The binder covers a mostly helical patch on an XRE family transcriptional regulator, where prolines and small hydrophobic side chains sit among charged and amide groups. A computational model builds each complex and judges the changes in binding, so neither the structures nor the outcomes here are measurements.

The target sequence is: MVKSPEHPTSFAHRLRWARERAGLTQLELGVRAGLEPKVAAPRINQYENGVHEPRVETAQALADALGIPPAFLYTTDEELAGLLLVWADLESDERRKLLKSAEAQLKSQKAKKRASRSTKSSAKKAAKKSA

The starting design, a 94-residue minibinder, is: SLIEDIKEDLKSMKKAFLKGGGDSEEYRKLVKKVEKSYSDTLKSMSAEELYNIVKSIAKEFGIKMSEDEIKDMADFLKDNPGDAFMSLIVLIAQ

Structure prediction before any mutation:
């Protein structure tokens, strides 16, 4: 089960949450992301305190080091954030099955919405006729 | 002085780190002791004072750092003293 932090969903908070979930120190994360050791921990600390946001290339390297999709660090949608963490841990076959299932659900939702509109229109006509 | 006390403790931490690594009980106890000894003092210090402490440490242990790198480490030292000391030890032990 995937849980996001209970606090606001800024890049800084998502980075800290993901690092702590991975069991890495700020130094370890920075080194794994390709930062030189003498700047690694201070730089990660700045990112997690909201002092700076990394360039896209550095954010990608951080996500790779954490084993998460980069989109997780940026999304304000908590349900999407949770789905992204699930997606990261799925094998290729399971990802394909999940996508096919989601597409089928969307088709079903669209069909139900058309049927609901038709029923509502008929009920509205009947109500007018009886008045 | 504060700086000389910190440098002496860093020498002790370096010795423990080289002996048993960063996960050894001896090293971890020293980190906690040093954090407890200095944390309140470091958090009360100005950016200039912290800069000078880090600069002096870098000079003592032969760590080449730019002015920006010293400033960033000084800010980190104020924010998270224990983690900063551990980061410095990794640099010192290289």
């Amino acid at each position: 089960m995937v849980k996001s932090p209970e606090h606001p969903t800024s890049f800084a908070h998502r980075l800290r949450w993901a690092r702590e979930r991975a069991g890495l120190t700020q130094l370890e994360l920075g080194v794994r992301a390709g930062l030189e050791p003498k700047v690694a921990a201070p730089r990660i600390n700045q990112y997690e305190n909201g002092v700076h946001e990394p360039r896209v290339e550095t954010a990608q390297a951080l996500a790779d080091a954490l084993g998460i999709p980069p989109a997780f660090l940026y999304t304000t949608d908590e349900e999407l954030a949770g789905l992204l963490l699930v997606w990261a841990d799925l094998e290729s076959d399971e990802r394909r099955k999940l996508l096919k299932s989601a597409e089928a659900q969307l088709k079903s939702q669209k069909a139900k919405k058309r049927a609901s509109r038709s029923t509502k229109s008929s009920a509205k006509k009947a109500a007018k006729k009886s008045a | 002085s504060l700086i000389e006390d910190i440098k002496e403790d860093l020498k002790s931490m370096k010795k423990a780190f080289l002996k048993g690594g960063g996960d050894s009980e001896e090293y971890r106890k020293l980190v906690k002791k040093v954090e407890k000894s200095y944390s309140d003092t470091l958090k009360s210090m100005s950016a200039e004072e912290l800069y000078n402490i880090v600069k002096s440490i870098a000079k003592e242990f032969g760590i080449k750092m730019s002015e920006d790198e010293i400033k960033d480490m000084a800010d980190f030292l104020k924010d998270n003293p224990g983690d900063a000391f551990m980061s410095l030890i990794v640099l010192i032990a290289q």

The binder's fourth helix lies along the target stretch from K38 to N49. Binder E69 forms a salt bridge with target K38, M73 and F76 rest against target P42, and D72, D79 and N80 make hydrogen bonds to the target amides Q46, N45 and N49. From the fifth helix, binder V90 meets target L27, and L91 meets target P37 and K38. Each variant is built on the best design so far, the working design, and compared with it. Replacements are always in the binder.

Basically, K64E/E69D/D79E pushes predicted binding far downward. In the starting design, the backbone of binder K64 hydrogen-bonds to target K38, E69 pairs with that same lysine, and D79 bonds to target N45 and N49. The variant reverses one charge, shortens one acid and lengthens another, and the model can no longer place the binder reliably. Altered reach could upset either set of polar contacts, but the blame cannot be divided among the replacements.

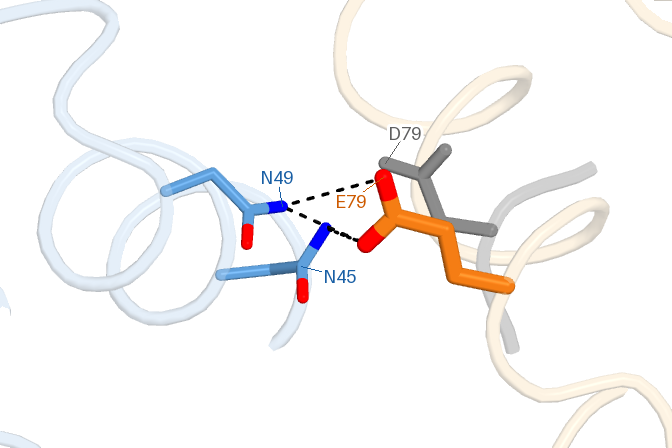
D79E beside target N45 and N49, with the old side chain in gray, the new one in orange and target residues in blue. In every panel, a dashed line is a polar contact in that particular model; the description keeps to bonds found in a majority of the models.

Predicted binding with E69L worsens sharply. The binder's glutamate lies against target K38 and V39 while its carboxylate pairs with the lysine's amine. Leucine could supply nonpolar contact but has no charge, and no dependable complex emerges. The salt bridge seems the likeliest thing to be missed.

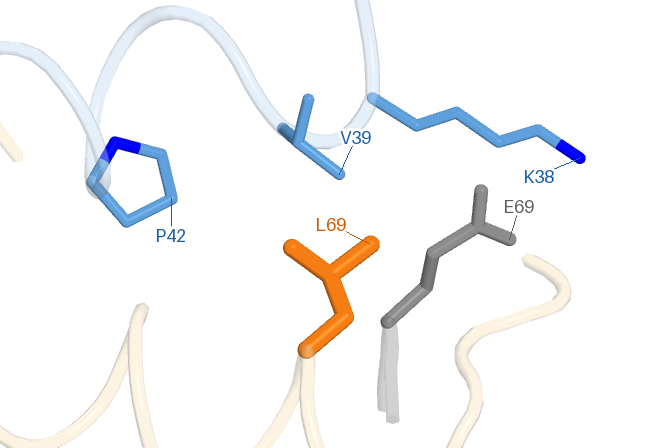
E69L with target K38, V39 and P42.

The F76Y/V90E/Q94N variant may well bind the target far less tightly than the working design, the model predicts. Binder F76 covers target A41, P42 and N45, V90 touches target L27, and the terminal Q94 only grazes target P37. With the pose now uncertain, there are no new contacts to inspect. Adding a hydroxyl and a charge at largely nonpolar contacts could be costly, though none of these replacements is tested separately.

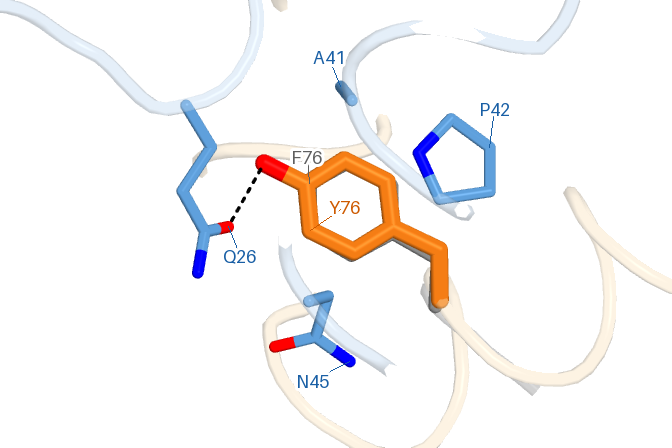
F76Y among target Q26, A41, P42 and N45.

N80Q pushes predicted binding upward. In the loop after the binder's fourth helix, the asparagine hydrogen-bonds to target N45. Glutamine keeps that bond and adds one to target Q26. The extra methylene presumably lets the same amide group span two neighboring parts of the target surface. N80Q is carried into the working design.

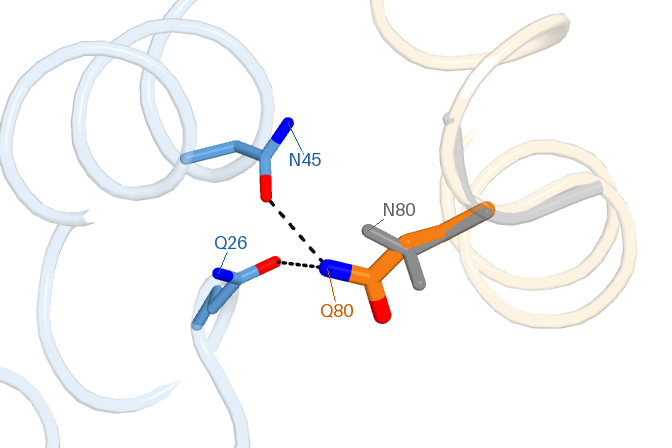
N80Q with target Q26 and N45.

Modelled binding with D72F/V90L/Q94H worsens greatly. In the current complex, binder D72 forms a salt bridge with target R43 as well as its hydrogen bond to target Q46, and phenylalanine can make neither. The other replacements enlarge the side chain facing target L27 and put a ring near target P37. The model finds no convincing arrangement. Losing the aspartate is a reasonable suspect, although this variant cannot establish that.

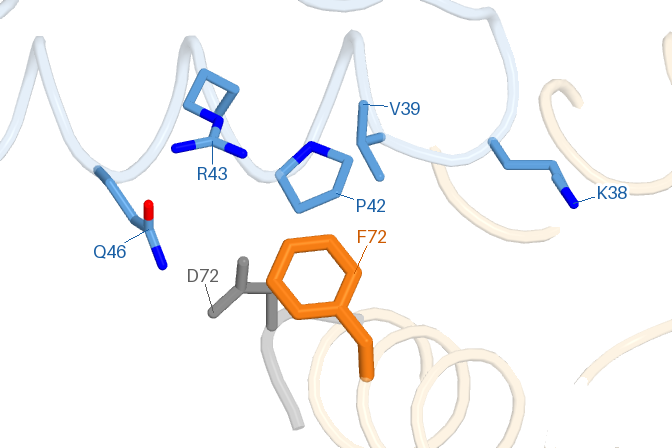
D72F with target K38, V39, P42, R43 and Q46.

Taken alone, E69W is expected to bind the target much less tightly than the working design. Tryptophan offers a broad face that might lie against target K38 and V39, and aromatic rings can interact favorably with lysine. Even so, the binder's placement becomes unreliable, as it does with leucine. A larger nonpolar surface apparently does not compensate for the missing carboxylate.

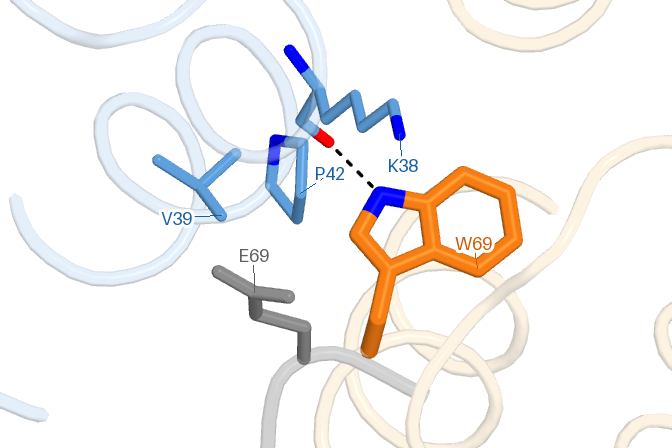
E69W next to target K38, V39 and P42.

Basically, D79Q moves predicted binding nowhere. Glutamine hydrogen-bonds to target N45 and N49 just as aspartate does, while the neighboring binder Q80 loses its bond to N45. These target partners are neutral amides, so I would infer that position 79 needs hydrogen-bonding ability more than charge. With no clear gain, the working design keeps D79.

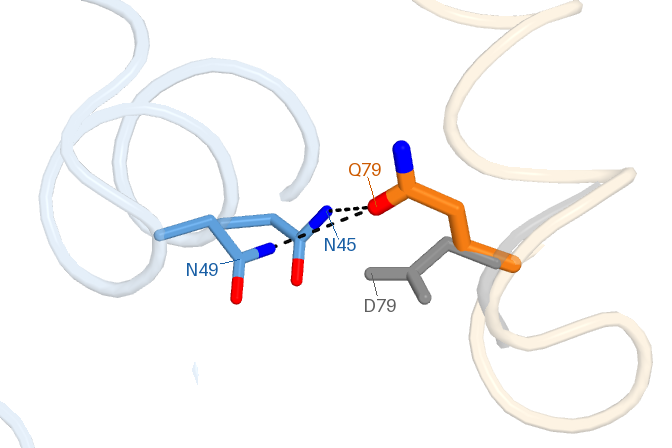
D79Q with target N45 and N49.

Predicted binding with D72H falls steeply. Histidine can form hydrogen bonds, but it is bulkier than aspartate and brings no negative charge to target R43. The contacts with target R43 and Q46 give way to a complex too uncertain to interpret. Polarity alone seems insufficient at this position.

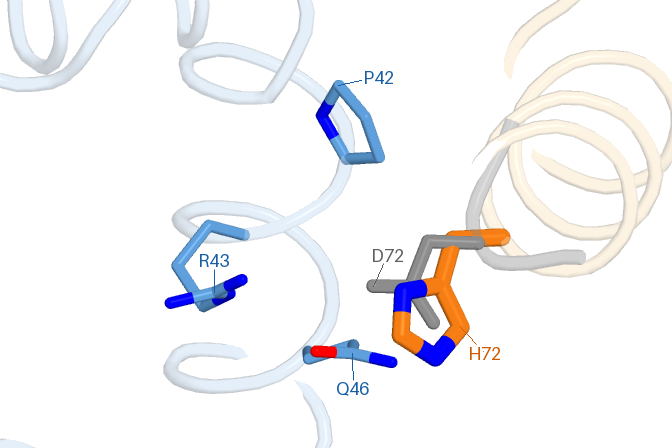
D72H beside target P42, R43 and Q46.

Taken alone, D72F may well bind far less tightly than the working design, by the model's estimate. The phenyl ring has no polar group for target R43 or Q46, and again no trustworthy pose results. This replacement is therefore enough to produce a loss like that of the earlier triple variant, leaving the effects of V90L and Q94H unknown. Together with histidine, it suggests that the site favors a small acid.

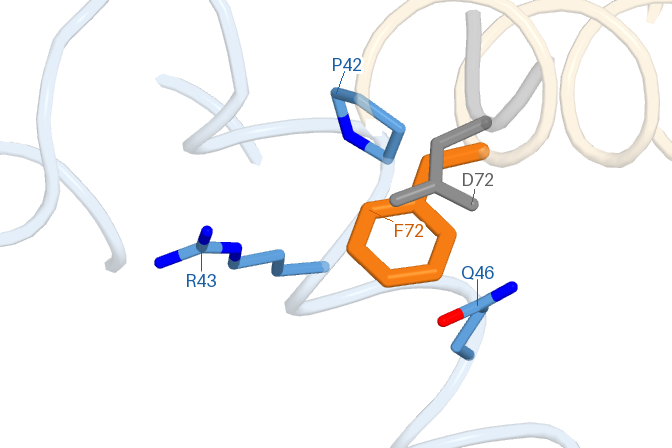
D72F beside target P42, R43 and Q46.

E69K drives computed binding far downward. It puts a positive charge where the binder's glutamate pairs with target K38, and the model fails to settle on a complex. Repulsion may contribute, but the neutral leucine and tryptophan fare badly too. What all three lack is the acid, which makes loss of the salt bridge the simplest shared explanation.

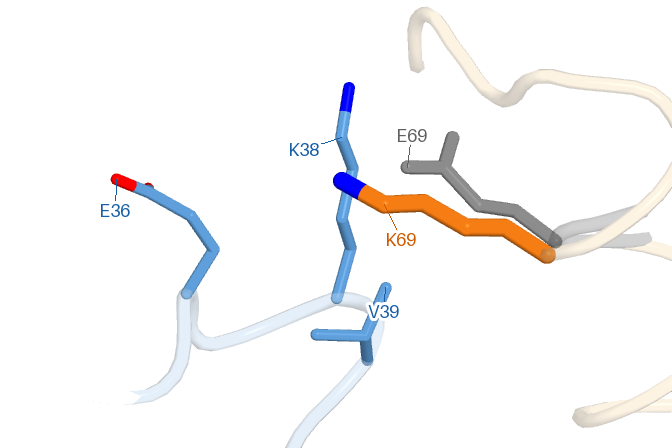
E69K, laid onto the earlier design's pose, with target E36, K38 and V39.

With E69D/M73K/Q80R, predicted binding worsens severely. The acid facing target K38 becomes shorter, the methionine on target P42 becomes a lysine, and the amide spanning target Q26 and N45 becomes an arginine. No reliable binding geometry remains. Added positive charge may sit poorly on a surface already bearing lysine and arginine. Both variants containing E69D lose heavily, but each carries other replacements, so aspartate itself remains unjudged.

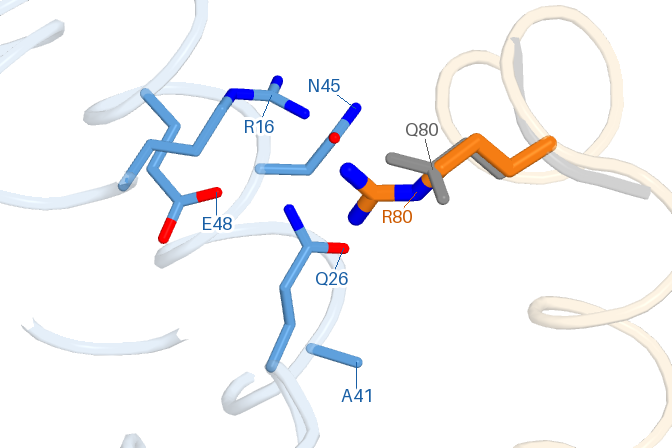
Q80R, laid onto the earlier design's pose, with target R16, Q26, A41, N45 and E48.

The model suggests that Y51F/D83E/S87T may well bind the target more tightly than the working design. Binder position 51 has no persistent target contact as either tyrosine or phenylalanine. In the fifth helix, E83 now brushes target T25 and Q26, whereas the shorter aspartate had no steady partner. T87 keeps the serine's light contact with target L27 and A41 and also approaches P37. Meanwhile binder Q80 loses its hydrogen bond to target N45. A closer fit along the fifth helix could explain the gain, but the new contacts are faint and no replacement can be credited individually. All three enter the working design.

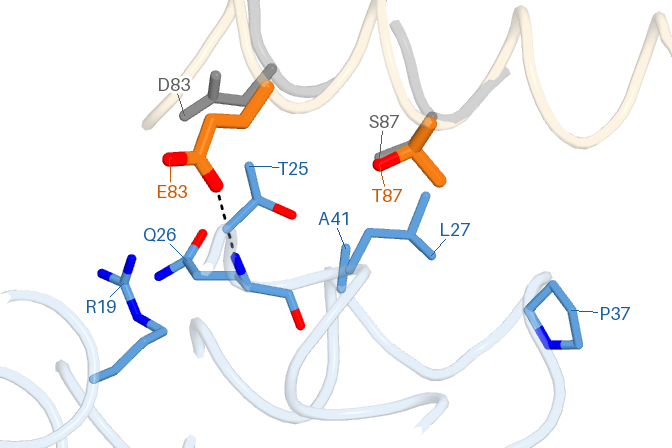
S87T and D83E with target R19, T25, Q26, L27, P37 and A41.

Basically, F76K/D79Q/Q80V sends predicted binding a long way downward. Lysine replaces the binder's ring over target A41, P42 and N45, and valine replaces a glutamine that now only skims target R16, Q26 and N45. The binder's position becomes doubtful. Since D79Q was tolerated in an earlier background, suspicion falls on the other two, particularly the charge placed over alanine and proline, but this variant does not separate them.

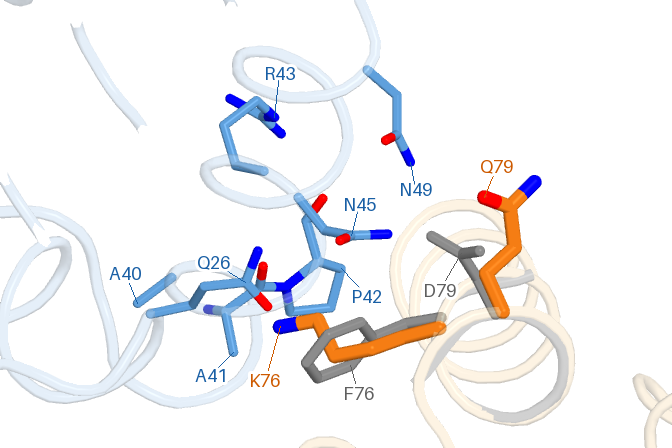
F76K and D79Q, laid onto the earlier design's pose, with target residues including A41, P42, N45 and N49.

Computed binding with Q80H worsens considerably. Here the complex can still be read, and histidine makes a hydrogen bond to target N45 where glutamine has only glancing contacts with target R16, Q26 and N45. The contacts do not explain the loss. A rigid ring may suit this loop less well than an amide, and in any case gaining a hydrogen bond does not guarantee a better prediction.

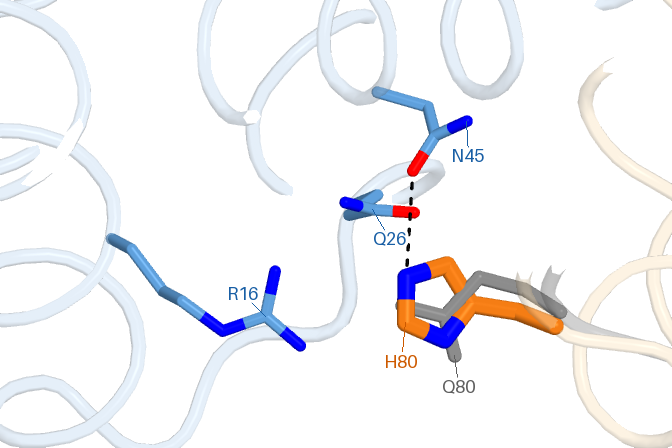
Q80H with target R16, Q26 and N45.

Taken alone, K64L is predicted to bind much less tightly than the working design. The hydrogen bond to target K38 survives, since it comes from the binder's backbone. The binder shifts, however, so that its E69 loses contact with target V39 and its M73 leaves target P42. The side chain of this loop residue may influence indirectly how the fourth helix sits.

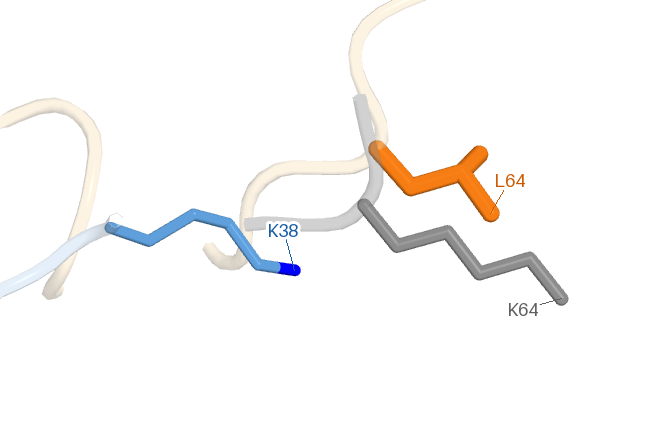
K64L near target K38.

L91G pushes modelled binding downward. The binder's leucine lies against target P37 and K38, and glycine, having no side chain, makes no lasting contact. Binder E69 also loses its packing against target K38, and V90 comes away from target L27. Binder T87 gains contact with target K38 and Q80 recovers its bond to target N45, but these evidently fall short of compensating. The lost nonpolar contact is the likely cost, perhaps compounded by glycine's tendency to loosen a helix.

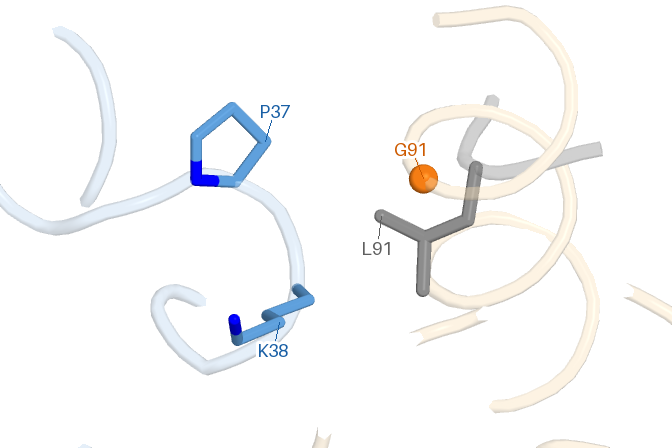
L91G with target P37 and K38.

Predicted binding with K64M drops heavily. Methionine is unbranched and close to lysine in shape, and the backbone bond to target K38 persists, so the contacts offer no explanation. Every variant that replaces binder K64 gives up its positive charge and fares badly. The charge may matter to the binder's own loop or to longer-range electrostatics, though that is conjecture.

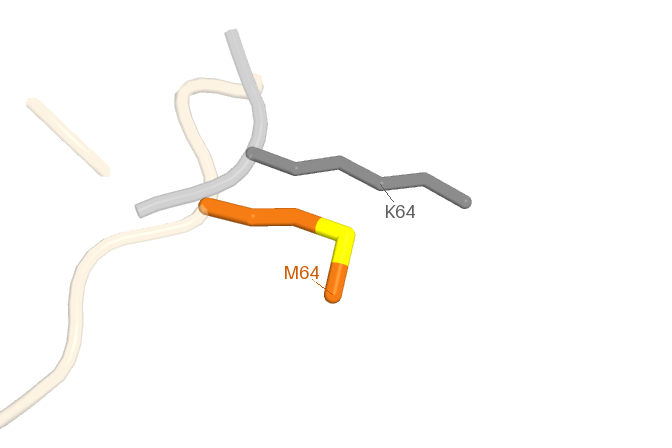
K64M, with no target residue close enough to be drawn.

Taken alone, F76L may well bind the target far more tightly than the working design, according to the model. Leucine covers the same target residues as phenylalanine, A41, P42 and N45, and the differences appear elsewhere. Binder E83 now rests against target T25 and hydrogen-bonds to the backbone of target L27. In exchange, binder E69 loses contact with target V39, V90 leaves target L27, and binder D23 comes close to the like charge of target E28. My reading is that a smaller, still nonpolar side chain lets the binder settle toward the target's T25–L27 segment. That would be consistent with the poor showing of the tyrosine and lysine variants, although both carried other replacements. F76L joins the working design.

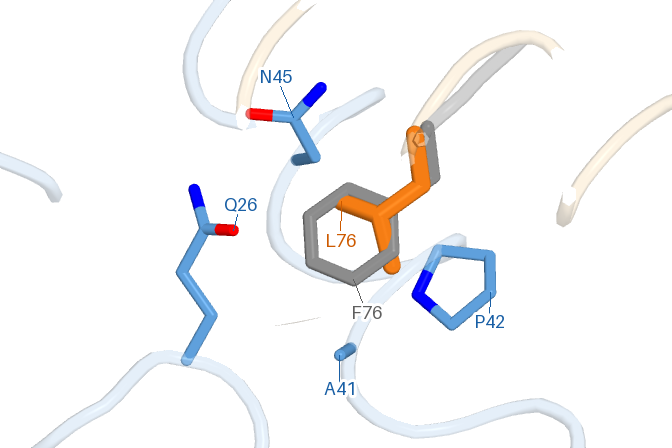
F76L among target Q26, A41, P42 and N45.

Basically, E83N pushes predicted binding steeply downward. The binder's glutamate lies along target T25 and Q26 and hydrogen-bonds to the backbone of Q26 and L27. Asparagine retains only a hydrogen bond to target Q26. Those target residues begin a helix, where exposed backbone NH groups and the helix dipole typically favor a carboxylate. Asparagine lacks both the charge and the length, and since aspartate made no steady contact here in the earlier designs, reach probably matters as well as charge. The working design keeps E83.

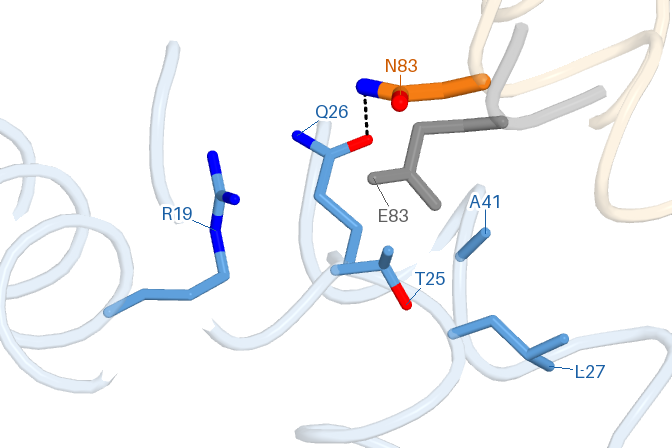
E83N with target R19, T25, Q26, L27 and A41.

The best design overall carries Y51F/F76L/N80Q/D83E/S87T. It is predicted to bind far better than the starting design, and its interface is modelled with confidence.

Its sequence is: SLIEDIKEDLKSMKKAFLKGGGDSEEYRKLVKKVEKSYSDTLKSMSAEELFNIVKSIAKEFGIKMSEDEIKDMADLLKDQPGEAFMTLIVLIAQ

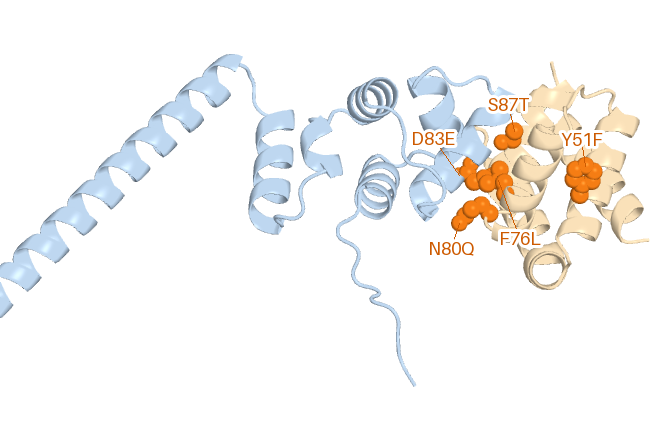
The final complex, with the target in pale blue, the binder in pale orange and the side chains that differ from the start as orange spheres.

The predictions favor a binder that surrounds a modest nonpolar center with well-placed acids. At that center, leucine is preferred to phenylalanine at binder position 76, over target A41, P42 and N45. Binder M73 lies alongside it on target P42, and L91 provides useful hydrophobic cover for target P37 and K38. Around them, the model favors glutamate at binder position 69 for target K38, aspartate at 72 for target Q46 and, in some complexes, R43, and glutamate at 83 for the backbone of target Q26 and L27.

Facing the target's N45 and N49, binder position 79 accepts aspartate or glutamine, while position 80 does best with glutamine among the residues tried. Lysine is favored at binder position 64 even though its visible contact runs through the backbone. The final complex also has binder M86 against target T25, and binder R28 paired with target E28 despite the nearby binder D23, but none of these positions is probed.

The predictions argue against removing the acids at binder positions 69, 72 and 83, putting histidine at 80, making 64 hydrophobic, or stripping the side chain from 91. New charges at the nonpolar contacts of 73, 76 and 90 also look unpromising, though that evidence comes only from combined replacements.